A binder for this site must cover a patch of nonpolar side chains, spread over helices and loops, while accommodating the exposed backbone and the arginines that lie among them. The site belongs to a site-specific integrase from Bacillaceae, and the binder is a nanobody of 112 residues, numbered sequentially rather than by an antibody scheme. All structures and binding outcomes described here are computed by structure prediction, and none is measured in an assay.

The target sequence is: MRNATRLPISFSIAIFTGMRQGEILGLRWKDIDFENNRIFIRQTLSERGELKYGAKNKTSIRTIHIPKILVEELRTHRKFVKYEKEKAGDKYTDLDLLLLSKYGKPLVSRSR

The starting nanobody is: EVQLVESGGGLVQAGGSLRLSCVASGITGGLDAMAWYRQPPGNERDWVATIYRDIIQYADSVKGRFTVSRDNAKNTLYLQMNSLEPEDTATYYCWDALRGIWGQGTLVTVSS

Predicted structure:
Amino acid sequence: MRNATRLPISFSIAIFTGMRQGEILGLRWKDIDFENNRIFIRQTLSERGELKYGAKNKTSIRTIHIPKILVEELRTHRKFVKYEKEKAGDKYTDLDLLLLSKYGKPLVSRSR
Amino acid sequence: EVQLVESGGGLVQAGGSLRLSCVASGITGGLDAMAWYRQPPGNERDWVATIYRDIIQYADSVKGRFTVSRDNAKNTLYLQMNSLEPEDTATYYCWDALRGIWGQGTLVTVSS
């Protein structure tokens, strides 16, 4: 039995927050409150790959408390993202996202 | 089409027990990444417990009192709730993190 079979970070976020896929894909590091174990849901990624900020529509903005286990997974993931940014150099586009495709761009799950 | 239907909620006295069921229909991959959430009246939906394959985790507020299990033959996830207290009063939801689906909820009321 594999102890702590690692979930992709997107699944860990989904499991511990109940966030929808677009909310997870649009999540930024600035939306994580590591000091108070919270996520601020302010931005989503549409199915067409557009980042949509919900500040203009307050009903889209919410705060959720997250367990410490997810906080620690996010800290580890942040180190990985930093390494990917350093490796990509000038090709990297820094959108402050947690979930990235090549060179820092949004991770688009599929097209319709 | 995949659906989750919670049942087993009701009115129970403090110190009592309830067993919730979440029956999944229309699935073909089992219940690999499931969670229980609860929403107290007038409050946000809170994480309660997660089952991912053979790994089970609980919120601190329910450890030792609640137990998650599943019956793959019946496509059913269970939440056994013991030593219930009034603060456990909430609508309880089943969450399928792989499929991004919520159930409709079952109300648990714990009276003093």

In the starting model, the nanobody's framework residue Tyr37 hydrogen-bonds to the target backbone from Ile15 to Gly18, while Trp47 lies against target Phe16 and Pro67, and Trp102 against Gly18. In CDR2, Thr50 and Tyr52 meet target Ile15, with Tyr52 also reaching Leu7. In CDR3, Trp95 hydrogen-bonds to the backbone of target Ala14, Ala97 rests on Ala14 and Ile15, and Leu98 meets Phe11. Each candidate is made from, and compared with, the best design so far, called the incumbent. All changes are in the nanobody.

The candidate bearing Ala33Phe and Gln57Val is predicted to stick to the target less well than the incumbent. Ala33, in CDR1, only grazes target Ile15, and Gln57, in CDR2, lightly touches Phe16 and Ile69. No reliable complex emerges for the candidate. A phenyl ring may be too large for the space beside Ile15, but its effect cannot be separated from that of the valine.

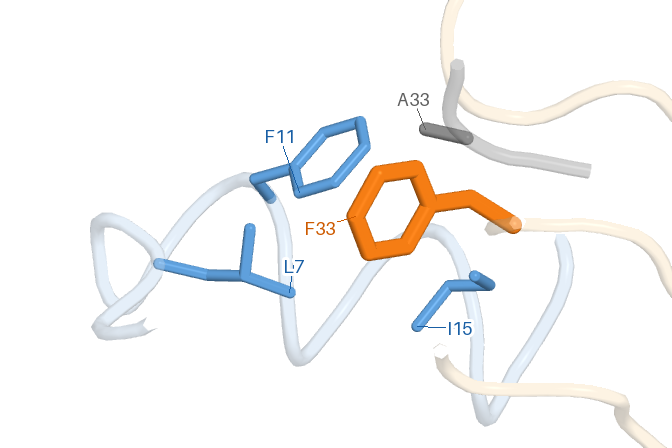
Ala33Phe is shown near target Leu7, Phe11 and Ile15, with the old side chain gray, the new one orange and target residues blue. Throughout, dashed lines are the polar contacts of just the one model drawn; only those that persist from model to model count as bonds in the text.

Introduced alone, Ala97Tyr is a predicted setback for binding. The methyl group of Ala97 sits directly against the target helix at Ala14 and Ile15, and with tyrosine there the binder finds no well-defined placement. The likely reason is that this close approach leaves no room for a ring.

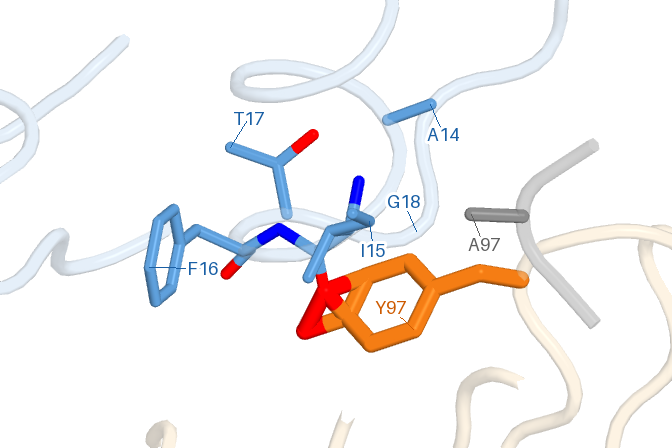
Ala97Tyr is shown beside the target stretch from Ala14 to Gly18.

Together, Thr50Gln, Tyr52Phe and Ile55Phe likely make a looser binder than the incumbent. These CDR2 positions face target Ile15, Leu7 and, marginally, Thr5. The candidate's pose is too uncertain to show new contacts. A long polar glutamine could be awkward against Ile15, although any of the changes might be responsible.

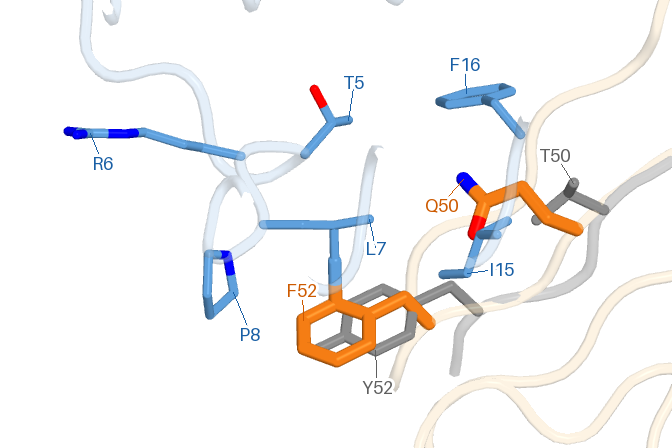
Tyr52Phe and Thr50Gln are shown with target Thr5, Leu7, Ile15 and Phe16.

The binder bearing Asp54Tyr is expected to hold the target about as well as the incumbent. Neither side chain makes a persistent contact from this CDR2 position, so the added aromatic surface apparently has nothing to cover. The change is not kept.

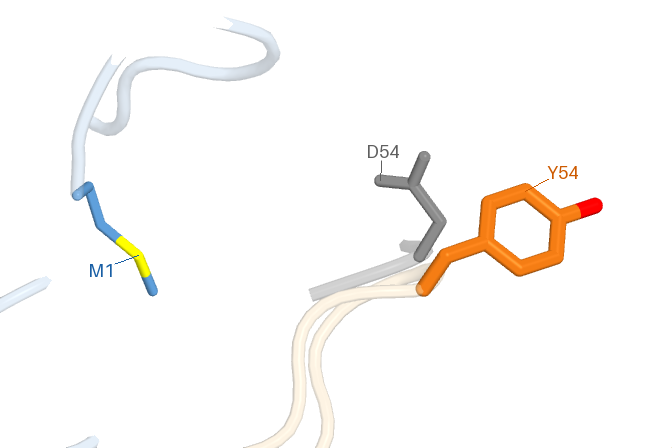
Asp54Tyr is shown with target Met1.

Introduced into CDR3, Gly100Phe is a predicted improvement for binding. Glycine makes no lasting contact, whereas the phenyl ring settles against target Ala14, Arg20, Gln21 and Ile24. It plausibly fills vacant space, burying the nonpolar Ala14 and Ile24 along with the methylene groups of the polar residues. This candidate becomes the incumbent.

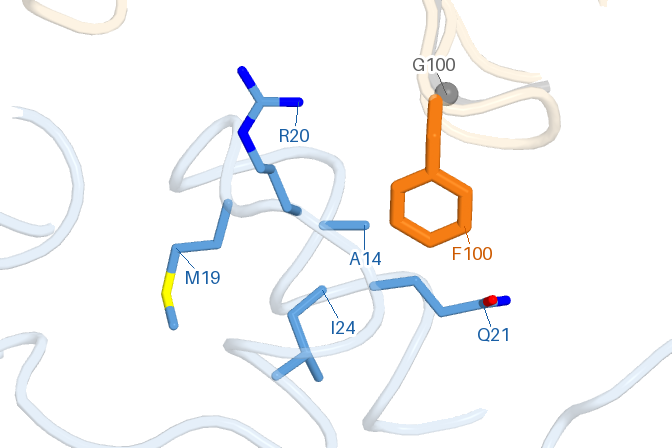
Gly100Phe is shown among target Ala14, Arg20, Gln21 and Ile24.

Ile55Thr, Trp95Tyr and Ala97Leu together likely make the binder far looser. Ile55 has no stable contact in the incumbent, but Trp95 bonds to the backbone of target Ala14 and covers Gly18, and Ala97 lies close against the helix. No dependable pose is found. Tyrosine may fail to reproduce the geometry of the indole hydrogen bond, and leucine may crowd position 97 as tyrosine seemed to, but neither explanation is tested separately.

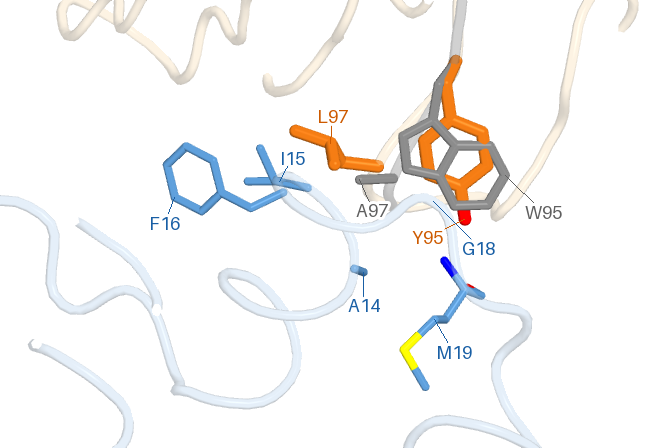
Trp95Tyr and Ala97Leu are shown near target Ala14, Ile15 and Gly18, with the candidate laid onto the earlier design's pose.

The candidate bearing Thr50Ser is predicted to bind about as well as the incumbent. Threonine presses on target Ile15, while serine, lacking its methyl group, only brushes Ile15 and Phe16. That methyl therefore seems to add little on balance. The incumbent stays, with Thr50.

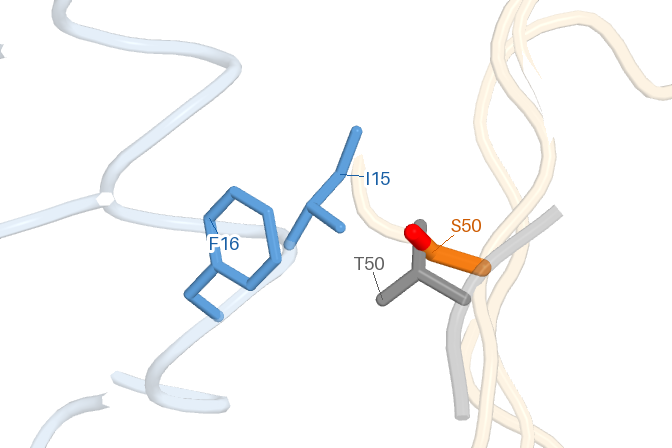
Thr50Ser is shown beside target Ile15 and Phe16.

Introduced as a pair, Ala35Leu and Phe100Tyr are a large setback for predicted binding. Ala35, in CDR1, just reaches target Ile15, and Phe100 occupies its site beside Ala14 and Ile24. The candidate cannot be placed with confidence. Leucine may overfill a narrow gap, or the tyrosine hydroxyl may be buried without a partner, and the pairing leaves both possibilities open.

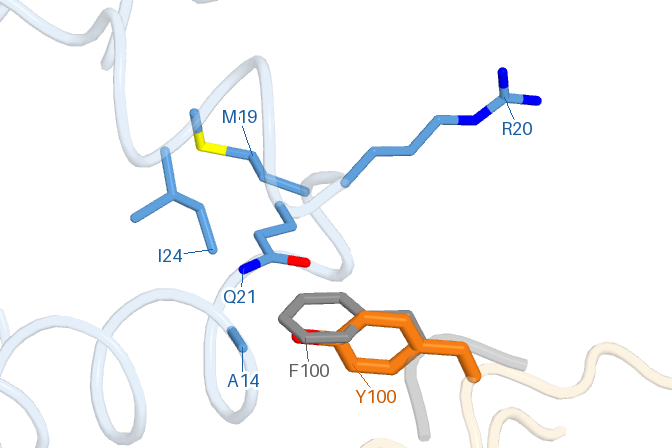
Phe100Tyr is shown with target Ala14, Arg20, Gln21 and Ile24.

Thr50Gln with Tyr52Ile likely yields a much looser binder. The incumbent's contacts from these positions to target Ile15 and Leu7 give way to an unresolved arrangement. Both candidates carrying Gln50 fare poorly, which casts suspicion on it, but replacing a flat ring with a shorter, branched side chain at position 52 could be costly in itself.

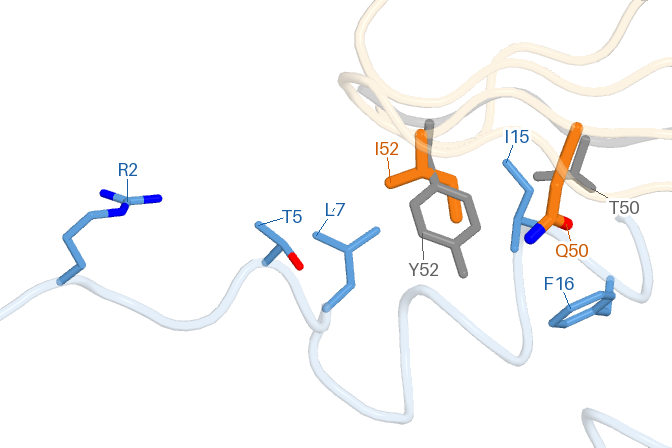
Tyr52Ile and Thr50Gln are shown near target Leu7, Ile15 and Phe16.

The binder bearing Ala35Ile and Leu98Val is expected to stick far less well than the incumbent. Again no credible complex forms in the model. Isoleucine adds bulk where alanine already skims target Ile15, and valine may be too short to preserve the contact of Leu98 with target Phe11.

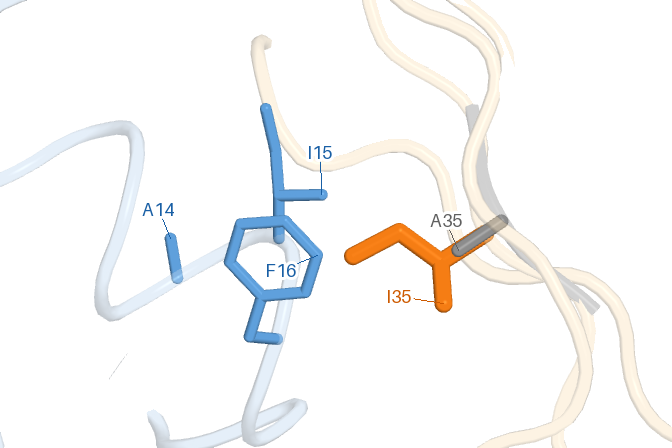
Ala35Ile is shown by target Ala14, Ile15 and Phe16, with the candidate superimposed on the earlier design's pose.

Introduced alone, Ala35Gly is a major predicted setback. Removing one methyl group leaves the binder without a settled pose, an effect that the faint contact with target Ile15 does not explain. Glycine may loosen the nanobody's own structure. Taken with the leucine and isoleucine candidates, this suggests that position 35 has little tolerance for a change of size in either direction.

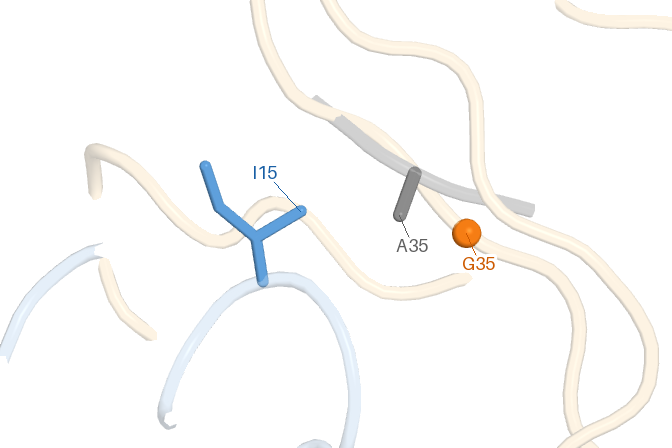
Ala35Gly is shown opposite target Ile15.

Thr50Ala and Tyr52Phe together likely make the binder tighter. Ala50 touches target Ile15 and Phe16 only lightly, and Phe52 keeps the contacts of tyrosine with Leu7 and Ile15. The contacts alone do not account for the gain, though shedding hydroxyl groups may make this nonpolar patch easier to bury. Phe52 is evidently acceptable here, despite its presence in an earlier, poorer candidate. Both changes pass into the new incumbent.

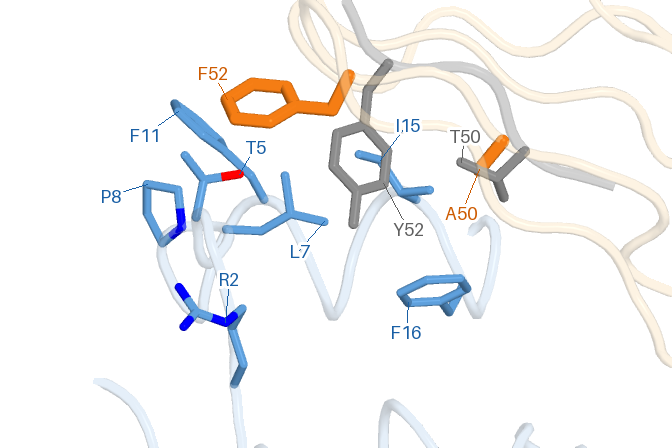
Tyr52Phe and Thr50Ala are shown with target Leu7, Pro8, Phe11, Ile15 and Phe16.

The candidate bearing Asp32Ile, Ala50Ser and Gln57Asp is predicted to hold the target better than the incumbent. Position 32, in CDR1, makes no regular contact before or after, and Ser50 keeps the light touch of alanine. Asp57 preserves the packing that glutamine now makes on target Phe16 and Ile69, and adds a salt bridge to Arg6. Nearby, the binder's Ile55 shifts from Thr5 onto Arg6 and Leu7. The charge pair is the most plausible source of the gain, although no candidate isolates it. All three changes are carried forward.

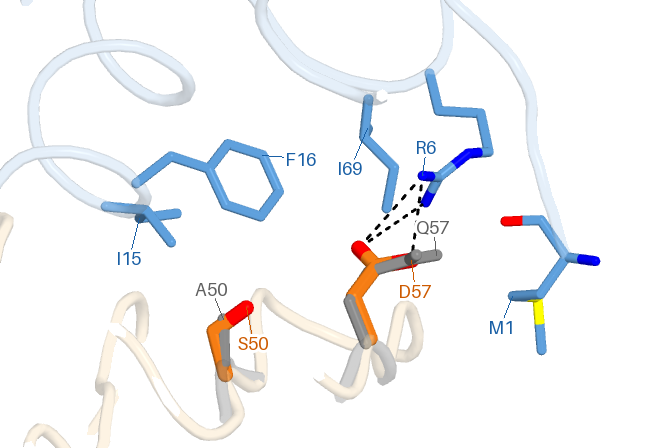
Gln57Asp and Ala50Ser are shown with target Arg6, Ile15, Phe16 and Ile69.

Introduced together, Ser50Thr and Trp95Ser are a severe setback for predicted binding. No trustworthy pose remains. Serine is probably too short to replace the indole, either in bonding to the backbone of target Ala14 or in covering Gly18. The extra methyl at position 50, beside Ile15, may also contribute.

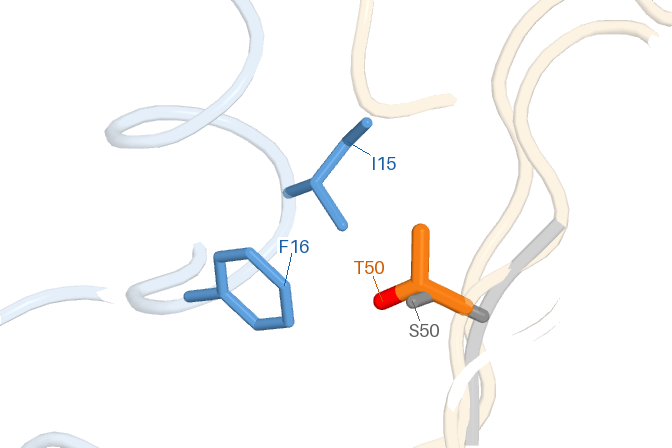
Ser50Thr is shown near target Ile15 and Phe16, with the candidate placed in the earlier design's pose.

Asp57Phe, Trp95His and Phe100Glu likely make the binder much looser. Phe57 spreads onto target Thr5, Leu7 and Ile15 but forfeits the salt bridge to Arg6. His95 still covers Gly18 without bonding to Ala14. Glu100 stays against Arg20 and Gln21 and bonds to the backbone of Gln21, yet gives up the ring's contacts with Ala14, Ile24 and Arg112. Elsewhere, the binder's Ser50 gains a hydrogen bond to the backbone of target Ile15, while Tyr37 loses its bond to that of Phe16. The new contacts apparently cannot repay those lost, though the cost cannot be divided among the changes.

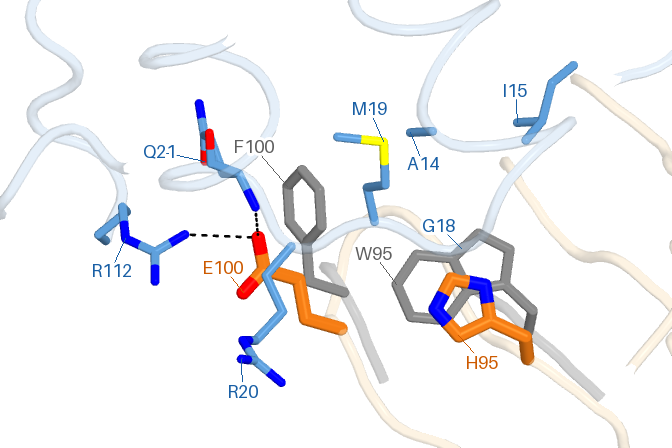
Phe100Glu and Trp95His are shown with target Ala14, Gly18, Arg20, Gln21 and Arg112.

The binder bearing Ser50Thr and Ile55Thr is expected to stick far less well than the incumbent. Thr50 presses more firmly on target Ile15 and Phe16, but Thr55 loses the hold of isoleucine on Arg6 and Leu7. The binder's Phe52 also comes away from Pro8 and Ile15, and Ala33 from Ile15. Since threonine and serine were comparable at position 50 earlier, the loss of Ile55 is the more natural suspect, although Thr50 may fit less well beside its altered neighbours.

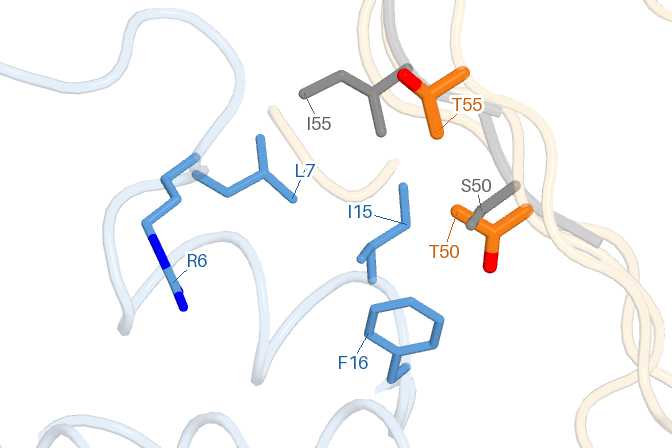
Ser50Thr and Ile55Thr are shown with target Arg6, Leu7, Ile15 and Phe16.

The best design overall thus differs from the start by Asp32Ile, Thr50Ser, Tyr52Phe, Gln57Asp and Gly100Phe. It is predicted to bind far better than the starting nanobody, and its interface is modelled with confidence.

Its sequence is: EVQLVESGGGLVQAGGSLRLSCVASGITGGLIAMAWYRQPPGNERDWVASIFRDIIDYADSVKGRFTVSRDNAKNTLYLQMNSLEPEDTATYYCWDALRFIWGQGTLVTVSS

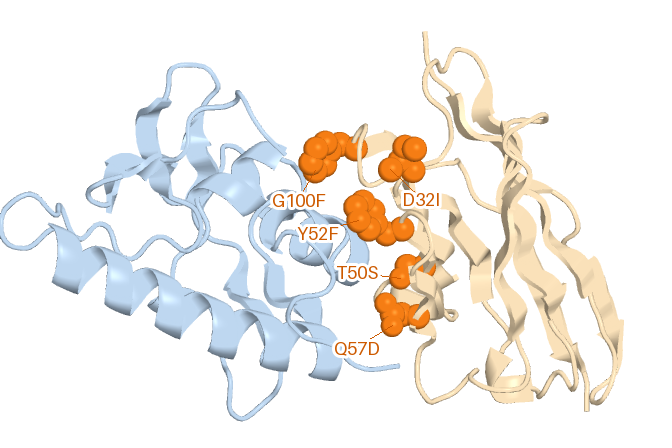
The final complex is shown with the target pale blue, the binder pale orange and the side chains that differ from the start as orange spheres.

Against this target, the predictions favor a binder that fits closely around Ile15 and extends to either side. At the centre, they retain the binder's Tyr37 and Trp95 as hydrogen-bonding partners for the target backbone, supported by Trp47 on Phe16 and Pro67, Trp102 on Gly18, and Leu98 on Phe11. Small side chains suit the positions nearest Ile15: alanine at 33, 35 and 97, and serine or alanine at 50. On one flank, phenylalanine at 100 covers target Ala14 and Ile24 and is the only change shown to improve predicted binding by itself. On the other, the favored combination is Phe52 and Ile55 against the loop bearing Leu7, with Asp57 paired to Arg6.

The predictions argue against a bulky residue at 97 and glycine at 35, and offer no reward for a ring at 54. Less certainly, because these changes come only in combinations, they also discourage bulk at 33 and 35, glutamine at 50, replacing Trp95, shortening Ile55 or Leu98, and polar substitutes for Phe100.